Student: The target is an antitoxin Xre/MbcA/ParS toxin-binding domain-containing protein from Burkholderiaceae.

Target sequence: MPSIDHVGTHGLGAQEYDVELFDMLDPSEQRRLIKEGMAPEILERLARDVLCMSVLGLVKSLDLAPSTLQRRIKADKHDPNRRLSPAESDRVARVLIILKSAREFFGNRELAVEWMKRPLVQLNLDRPLDVLDTQPGYDRVKDILLRASEGVSA

Starting minibinder sequence: MSANEFFAELKAKRAIQLLEEYVARGGGGDNAPELLREAARNMRQARHFFRQFLDELAREADDDDQ

Tutor: The structures are computer models and the effects on binding are predicted from them, so neither is measured.

Student: What does the binder substitution E9K do in the first trial?

Tutor: Predicted affinity falls sharply. The binder's Glu9 forms a salt bridge with target Arg118, although it also lies near the negative target Glu114. With lysine, no reliable complex emerges. Trading attraction to the arginine for repulsion probably costs more than any relief near the glutamate. The starting design remains the current lead.

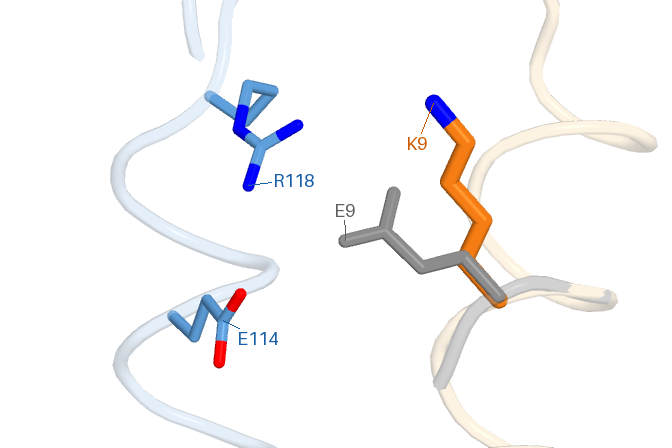
E9K overlaid on the earlier pose, with the old side chain gray, the new one orange, and target Glu114 and Arg118 blue. Only one of the repeated predictions is pictured each time, with dashes for its possible hydrogen bonds; the text follows the consensus of the predictions, so the two can differ.

Student: What about F7Y with F49R?

Tutor: The pair underperforms badly in silico, and its placement is uncertain. In the current lead, Phe7 on the first helix nestles among target Phe105, Phe106, Trp115, Ile144 and Ala148, while Phe49 on the second meets target Phe105, Ala148 and Val152. A hydroxyl or a charge could be costly to bury in this oily patch.

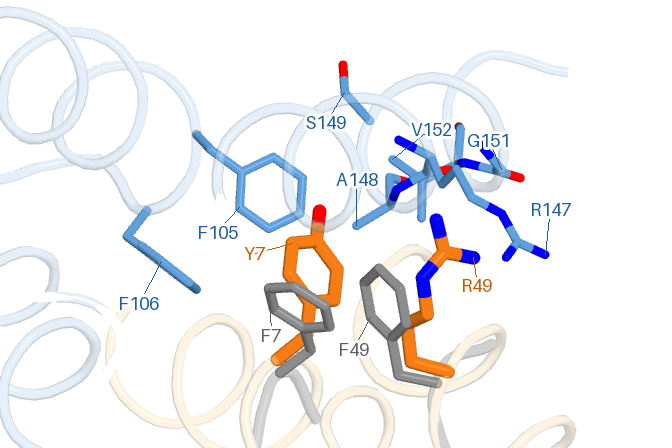
F7Y and F49R on the earlier pose, with target residues including Phe105, Phe106, Ala148 and Val152.

Student: And F6S, in the first helix?

Tutor: Predicted affinity rises, making this the current lead. Binder Phe6 lies against target Glu114, Trp115, Arg118 and Leu120, whereas serine hydrogen-bonds to Arg118. The binder's Met1 and Leu10 also gain packing against that arginine, suggesting that a small polar residue lets this partly charged surface fit more closely.

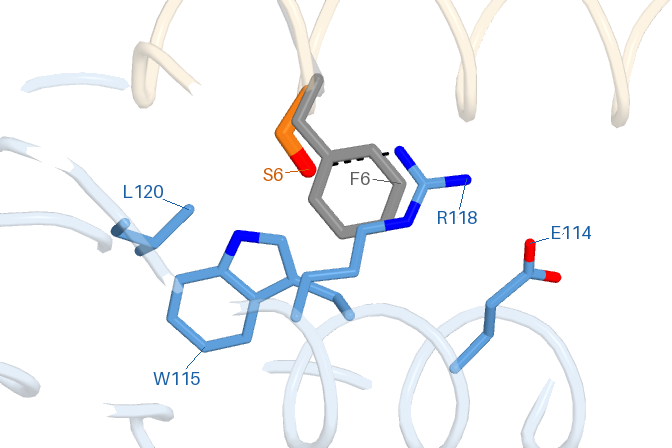
F6S beside target Glu114, Trp115, Arg118 and Leu120.

Student: With Ser6 in place, how do L10A, R14Q and F49L fare?

Tutor: They are predicted to be very harmful, leaving no dependable binding arrangement. Binder Leu10 normally touches target Phe106, Glu114, Trp115 and Arg118, and binder Arg14 rests on target Gly107, Asn108 and Leu111. Shrinking both along with Phe49 plausibly removes too much packing, though the individual costs are unknown.

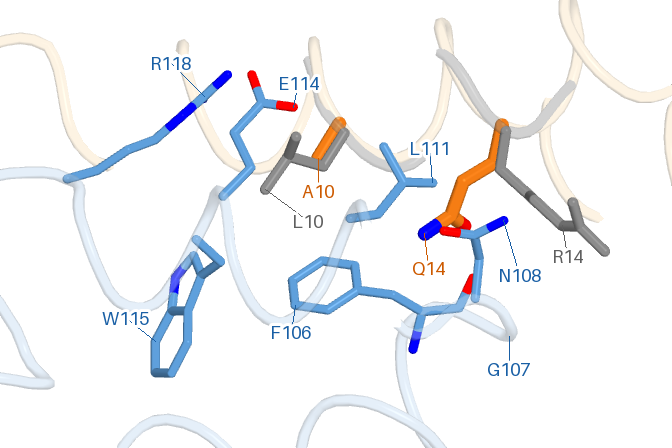
L10A and R14Q on the earlier pose, near target Phe106, Gly107, Leu111 and Trp115.

Student: What happens with M1E, K13I and Q17N?

Tutor: The modelled interaction gets weaker. Binder Glu1 gains a salt bridge to target Arg118 but loses the backbone hydrogen bond to target Pro119. Binder Ile13 still touches target Leu111 but cannot replace lysine's salt bridge to target Glu114, and Asn17 gives up glutamine's faint contacts. These losses may outweigh the new charge pair.

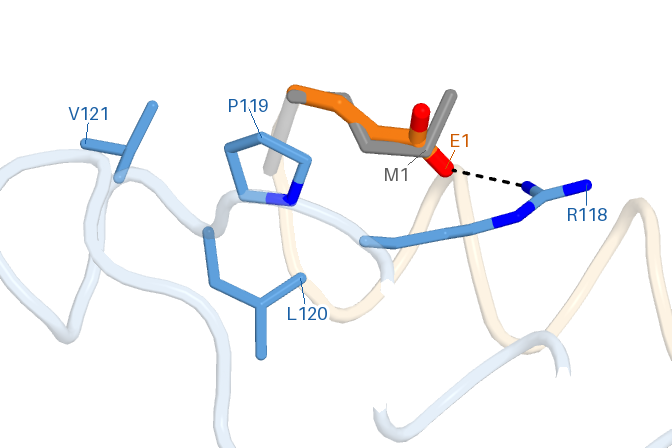
M1E beside target Arg118, Pro119, Leu120 and Val121.

Student: How about M1Q with A8S?

Tutor: This pair outperforms the current lead in silico, and both substitutions carry forward. Binder Gln1 keeps the backbone hydrogen bonds to target Pro119 and Val121 and hydrogen-bonds to target Arg118, where methionine only packs. Binder Ser6 switches its hydrogen bond from that arginine to target Trp115. Ser8 has no lasting target contact, but its contribution cannot be separated from glutamine's.

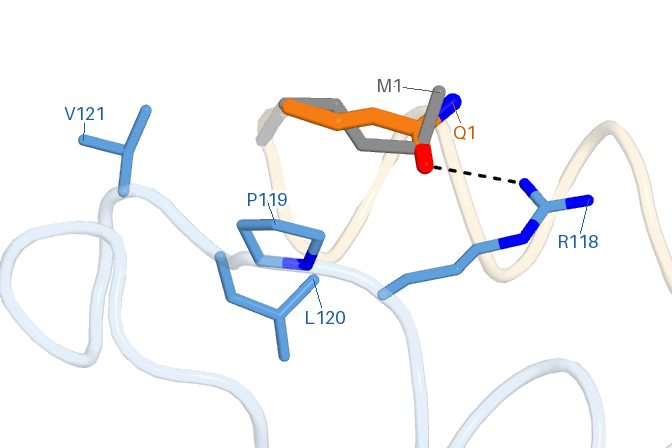
M1Q with target Arg118, Pro119, Leu120 and Val121.

Student: What comes of A3G, K13E and E56S?

Tutor: Predicted affinity is far lower, with no trustworthy complex. Binder Ala3 packs against target Gln122 and makes a backbone hydrogen bond to it, while binder Glu56 only grazes it. Glycine may loosen the helix, and Glu13 would turn the salt bridge with target Glu114 into repulsion.

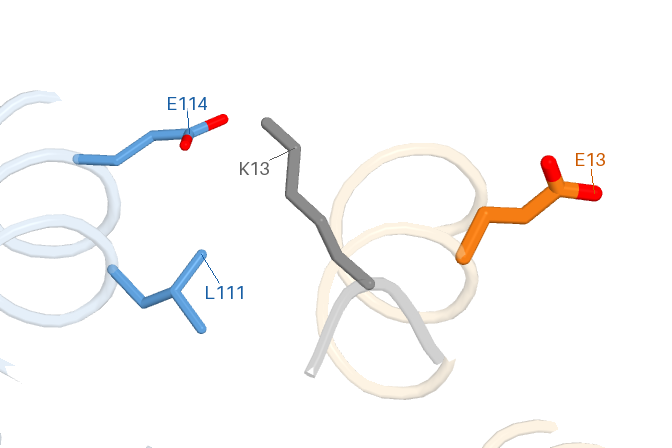
K13E on the earlier pose, beside target Leu111 and Glu114.

Student: And L10K with Q45F?

Tutor: The modelled interaction gets much weaker, and the binder has no clear placement. Its Leu10 sits against the rings of target Phe106 and Trp115, probably a poor home for a charge. Binder Gln45 touches target Val152, so added bulk there could also contribute.

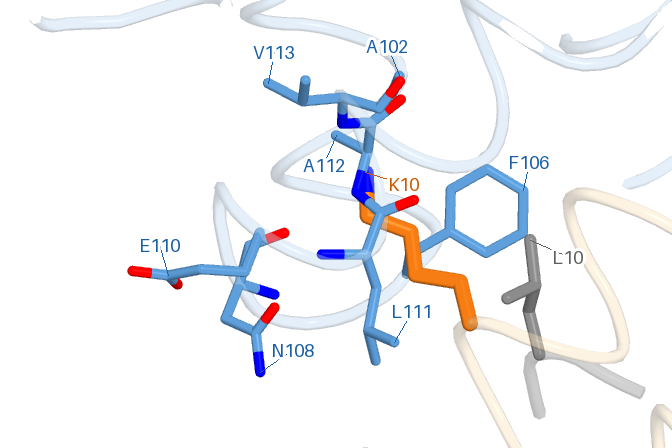
L10K on the earlier pose, with target residues including Phe106, Glu110 and Leu111.

Student: What do Q1R and S2P do at the binder's N-terminus?

Tutor: Predicted affinity falls steeply, and the bound geometry is unresolved. Arg1 would put a positive charge near target Arg118, glutamine's hydrogen-bond partner. Binder Ser2 only brushes target Leu120, Val121 and Gln122, but proline could distort the backbone pairing next door.

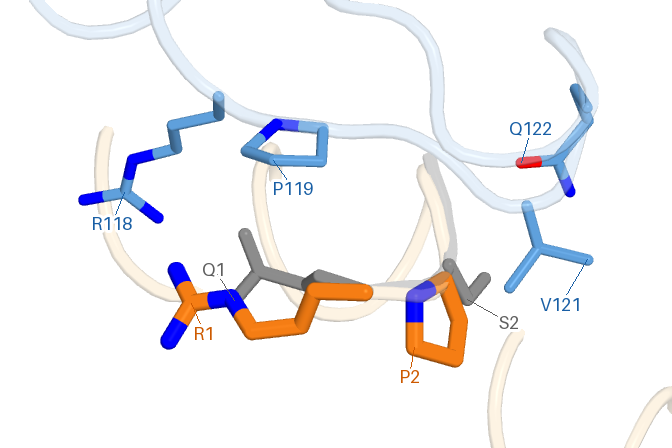
Q1R and S2P on the earlier pose, near target Arg118, Pro119, Val121 and Gln122.

Student: How does E9N with R41W turn out?

Tutor: It underperforms by a wide margin in silico, without a convincing complex. Neutral Asn9 cannot keep the salt bridge to target Arg118, which may explain some of the loss. Binder Arg41 has no stable target contact, although a bulky tryptophan there need not be harmless.

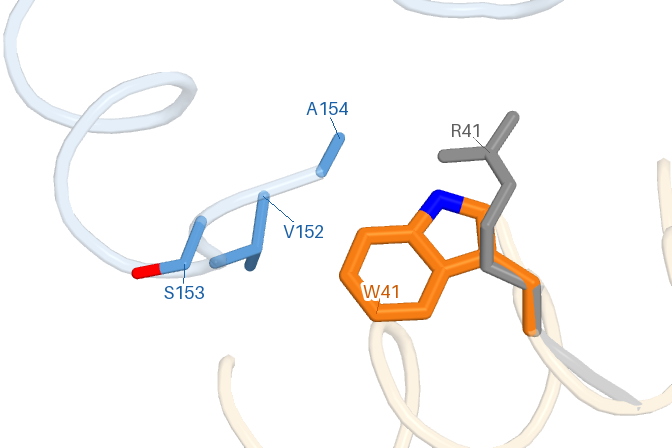
R41W on the earlier pose, with target Val152, Ser153 and Ala154.

Student: What about L10Q and H48Q?

Tutor: Together they are predicted to be very harmful, and the new contacts cannot be assigned reliably. Binder His48 ordinarily leans on target Val152, and that packing may suffer. Gln10 brings a polar amide to the target's aromatic patch, so this fits a preference for leucine, though no position 10 substitution so far stands alone.

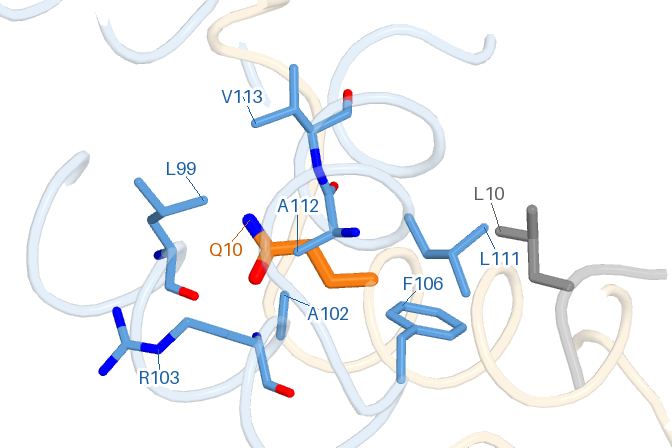
L10Q on the earlier pose, with target residues including Ala102, Phe106 and Leu111.

Student: And V23R by itself?

Tutor: It is predicted to be harmless, with no clear gain, so the current lead stays. Neither valine nor arginine at this first-helix position holds a target contact. Binder Arg14 picks up a hydrogen bond to the backbone of target Gly107, with no evident benefit.

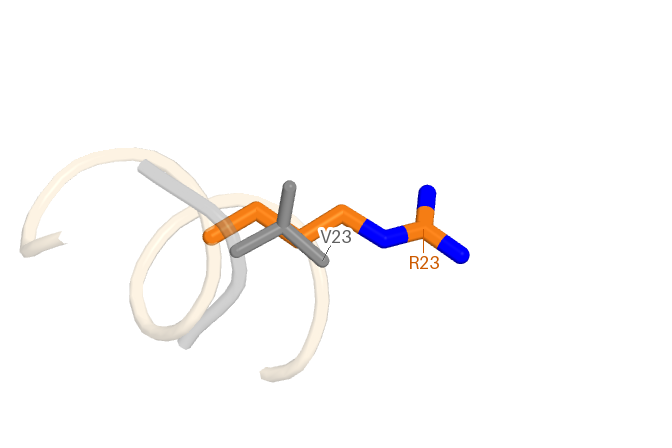
V23R, with no target residue close enough to draw.

Student: What is the effect of S2E with F7M?

Tutor: Predicted affinity is lower. Binder Met7 keeps contact with target Phe105, Phe106, Trp115 and Ala148 but loses Ile144, so a flexible chain may fill the site less well than a ring. Glu2, like serine, hardly meets the target. Binder Ser6 also shifts its hydrogen bond from target Trp115 back to Arg118.

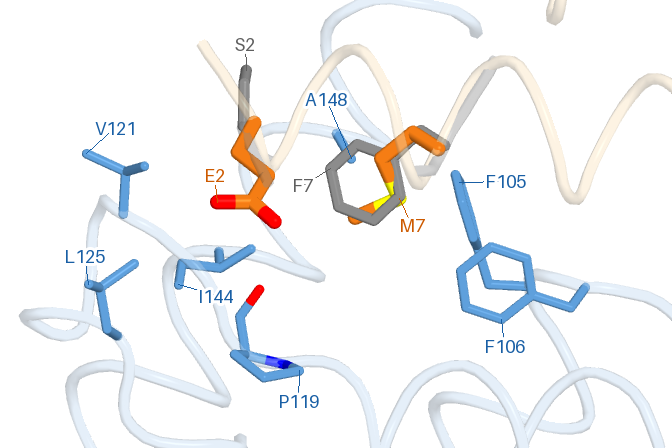
F7M and S2E, with target residues including Phe105, Phe106, Val121, Ile144 and Ala148.

Student: How does E9R do alone?

Tutor: The modelled interaction gets weaker. The salt bridge to target Arg118 gives way to two neighbouring positive charges. Binder Leu10 loses its packing on that arginine, although Gln1 gains some, and binder Ser6 loses its bond to target Trp115. Together with E9K, this suggests that position 9 benefits from a negative charge.

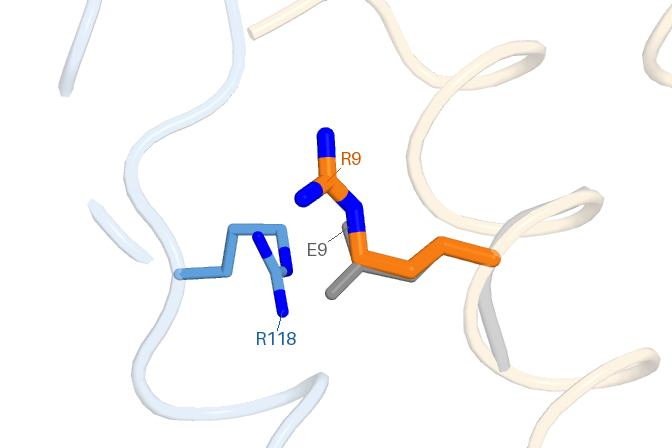
E9R beside target Arg118.

Student: What about A3I with K13R?

Tutor: Predicted affinity is essentially unchanged, and neither is kept. Binder Ile3 retains the contacts with target Gln122 and also reaches Leu120 and Ile144. Binder Arg13 preserves the salt bridge to target Glu114, but leaves target Leu111 and approaches the like-charged Arg118. Gains and losses may cancel.

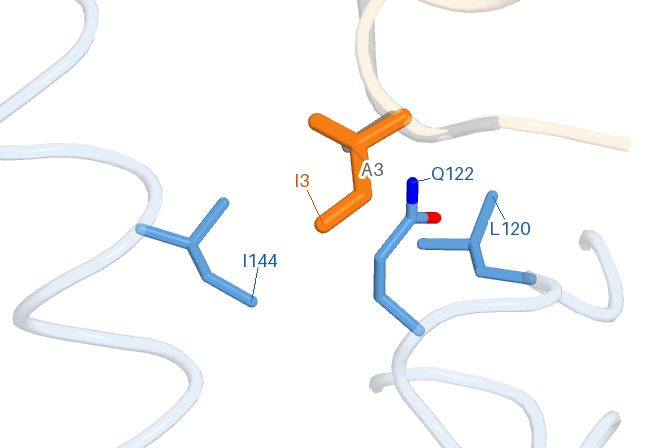
A3I among target Leu120, Gln122 and Ile144.

Student: And F7L with R14K?

Tutor: This variant underperforms severely in silico and has no well-defined pose. Leucine stays hydrophobic but may underfill the site of binder Phe7. Lysine stays positive but may not reproduce the way binder Arg14 lies on target Gly107 and Leu111. Shape seems to matter at one position or both.

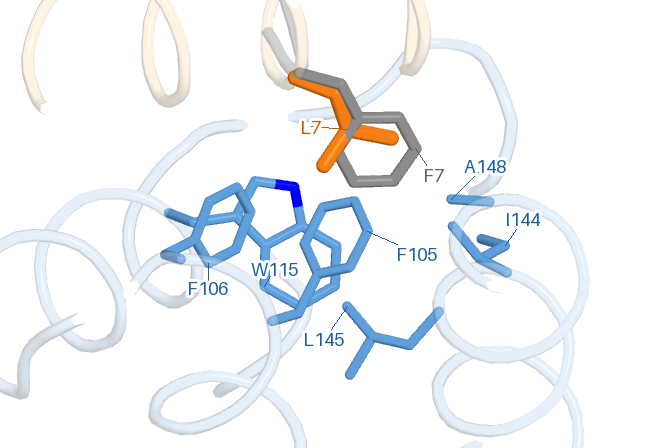
F7L on the earlier pose, among target Phe105, Phe106, Trp115, Ile144, Leu145 and Ala148.

Student: What happens with V23R, R25Q and R51E?

Tutor: Predicted affinity is higher, and all three join the current lead. None of these binder positions steadily touches the target before or after, so contacts do not explain the gain. Since V23R alone is neutral, the other substitutions or the combination presumably matter, perhaps through overall charge or helix stability.

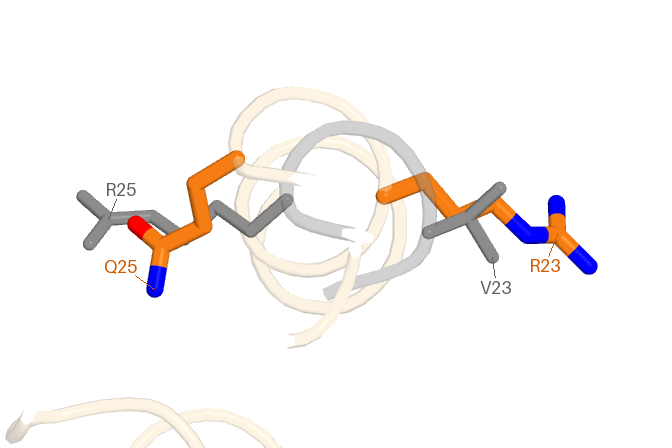
V23R and R25Q, with no target residue near enough to show.

Student: From there, how do Q1E and K13M fare?

Tutor: Predicted affinity falls a long way. Binder Glu1 again gains a salt bridge to target Arg118 while losing the backbone bond to Pro119. Binder Met13 touches target Leu111 but cannot pair with Glu114, and binder Gln17 loses hydrogen bonds to target Asn108 and Glu110. The new salt bridge apparently cannot repay these losses.

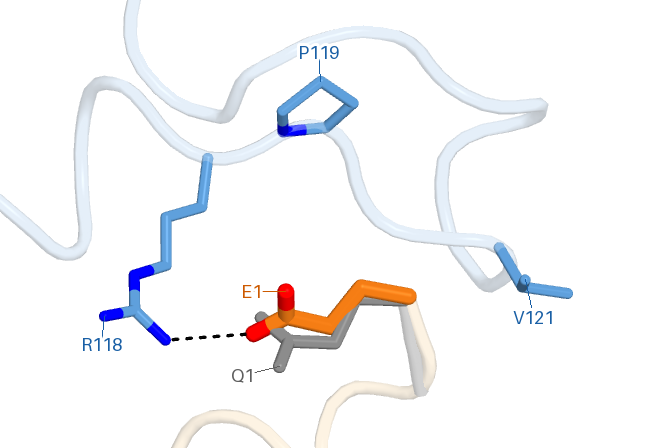
Q1E beside target Arg118, Pro119 and Val121.

Student: What about K11L with R14V?

Tutor: They are predicted to be strongly harmful, with no credible docked arrangement. Binder Lys11 lies against target Phe105 and hydrogen-bonds to its backbone, a bond that leucine's side chain cannot make. Valine is short and less suited to helices, and probably cannot cover target Gly107 and Leu111 as binder Arg14 does.

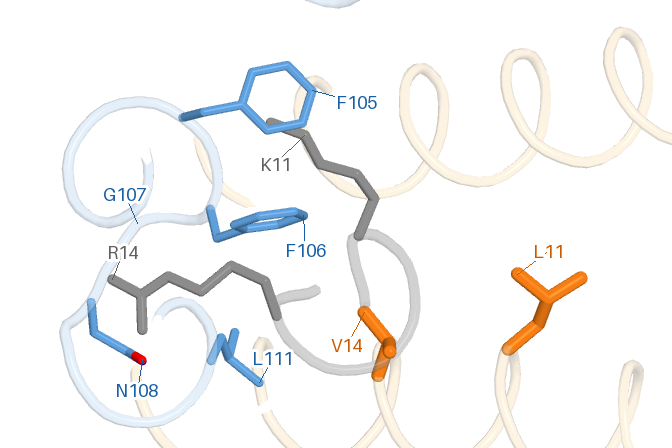
R14V and K11L on the earlier pose, near target Phe105, Phe106, Gly107, Asn108 and Leu111.

Student: Which design comes out best overall?

Tutor: The one carrying M1Q, F6S, A8S, V23R, R25Q and R51E. Its predicted affinity is far higher than the starting design's, and its interface is modelled with confidence.

Final sequence: QSANESFSELKAKRAIQLLEEYRAQGGGGDNAPELLREAARNMRQARHFFEQFLDELAREADDDDQ

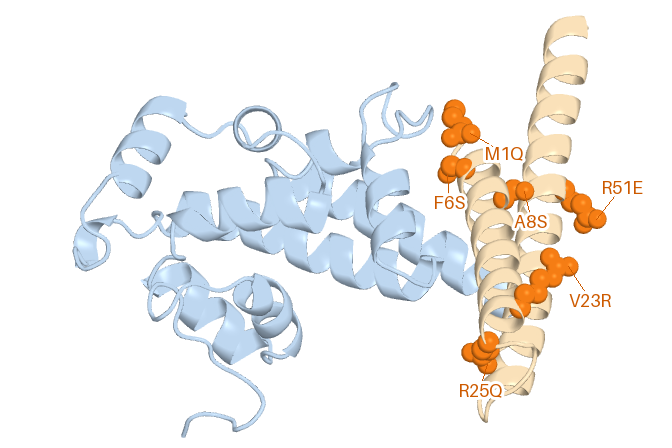
The final complex, with the target pale blue, the binder pale orange and side chains that differ from the start as orange spheres.

Student: So what does this target want from a binder?

Tutor: The predictions favor a hydrophobic centre of binder Phe7, Leu10 and Phe49, covering the target patch around Phe105, Phe106, Trp115 and Ala148. Around it, they favor an acidic residue at binder position 9 for target Arg118, a basic one at 13 for target Glu114, and a small polar serine at 6. Binder Gln1 pairs with the target loop at Pro119 and Val121, while the long side chains of binder Lys11 and Arg14 cover target Phe105, Gly107 and Leu111.

The evidence is cleanest for positions 6 and 9, where single substitutions isolate the effect, and the rest is inferred from combined changes. On that basis, the predictions argue against shrinking the central hydrophobic residues or making them polar, removing or reversing the charges at 9 and 13, and placing a charged side chain at position 1.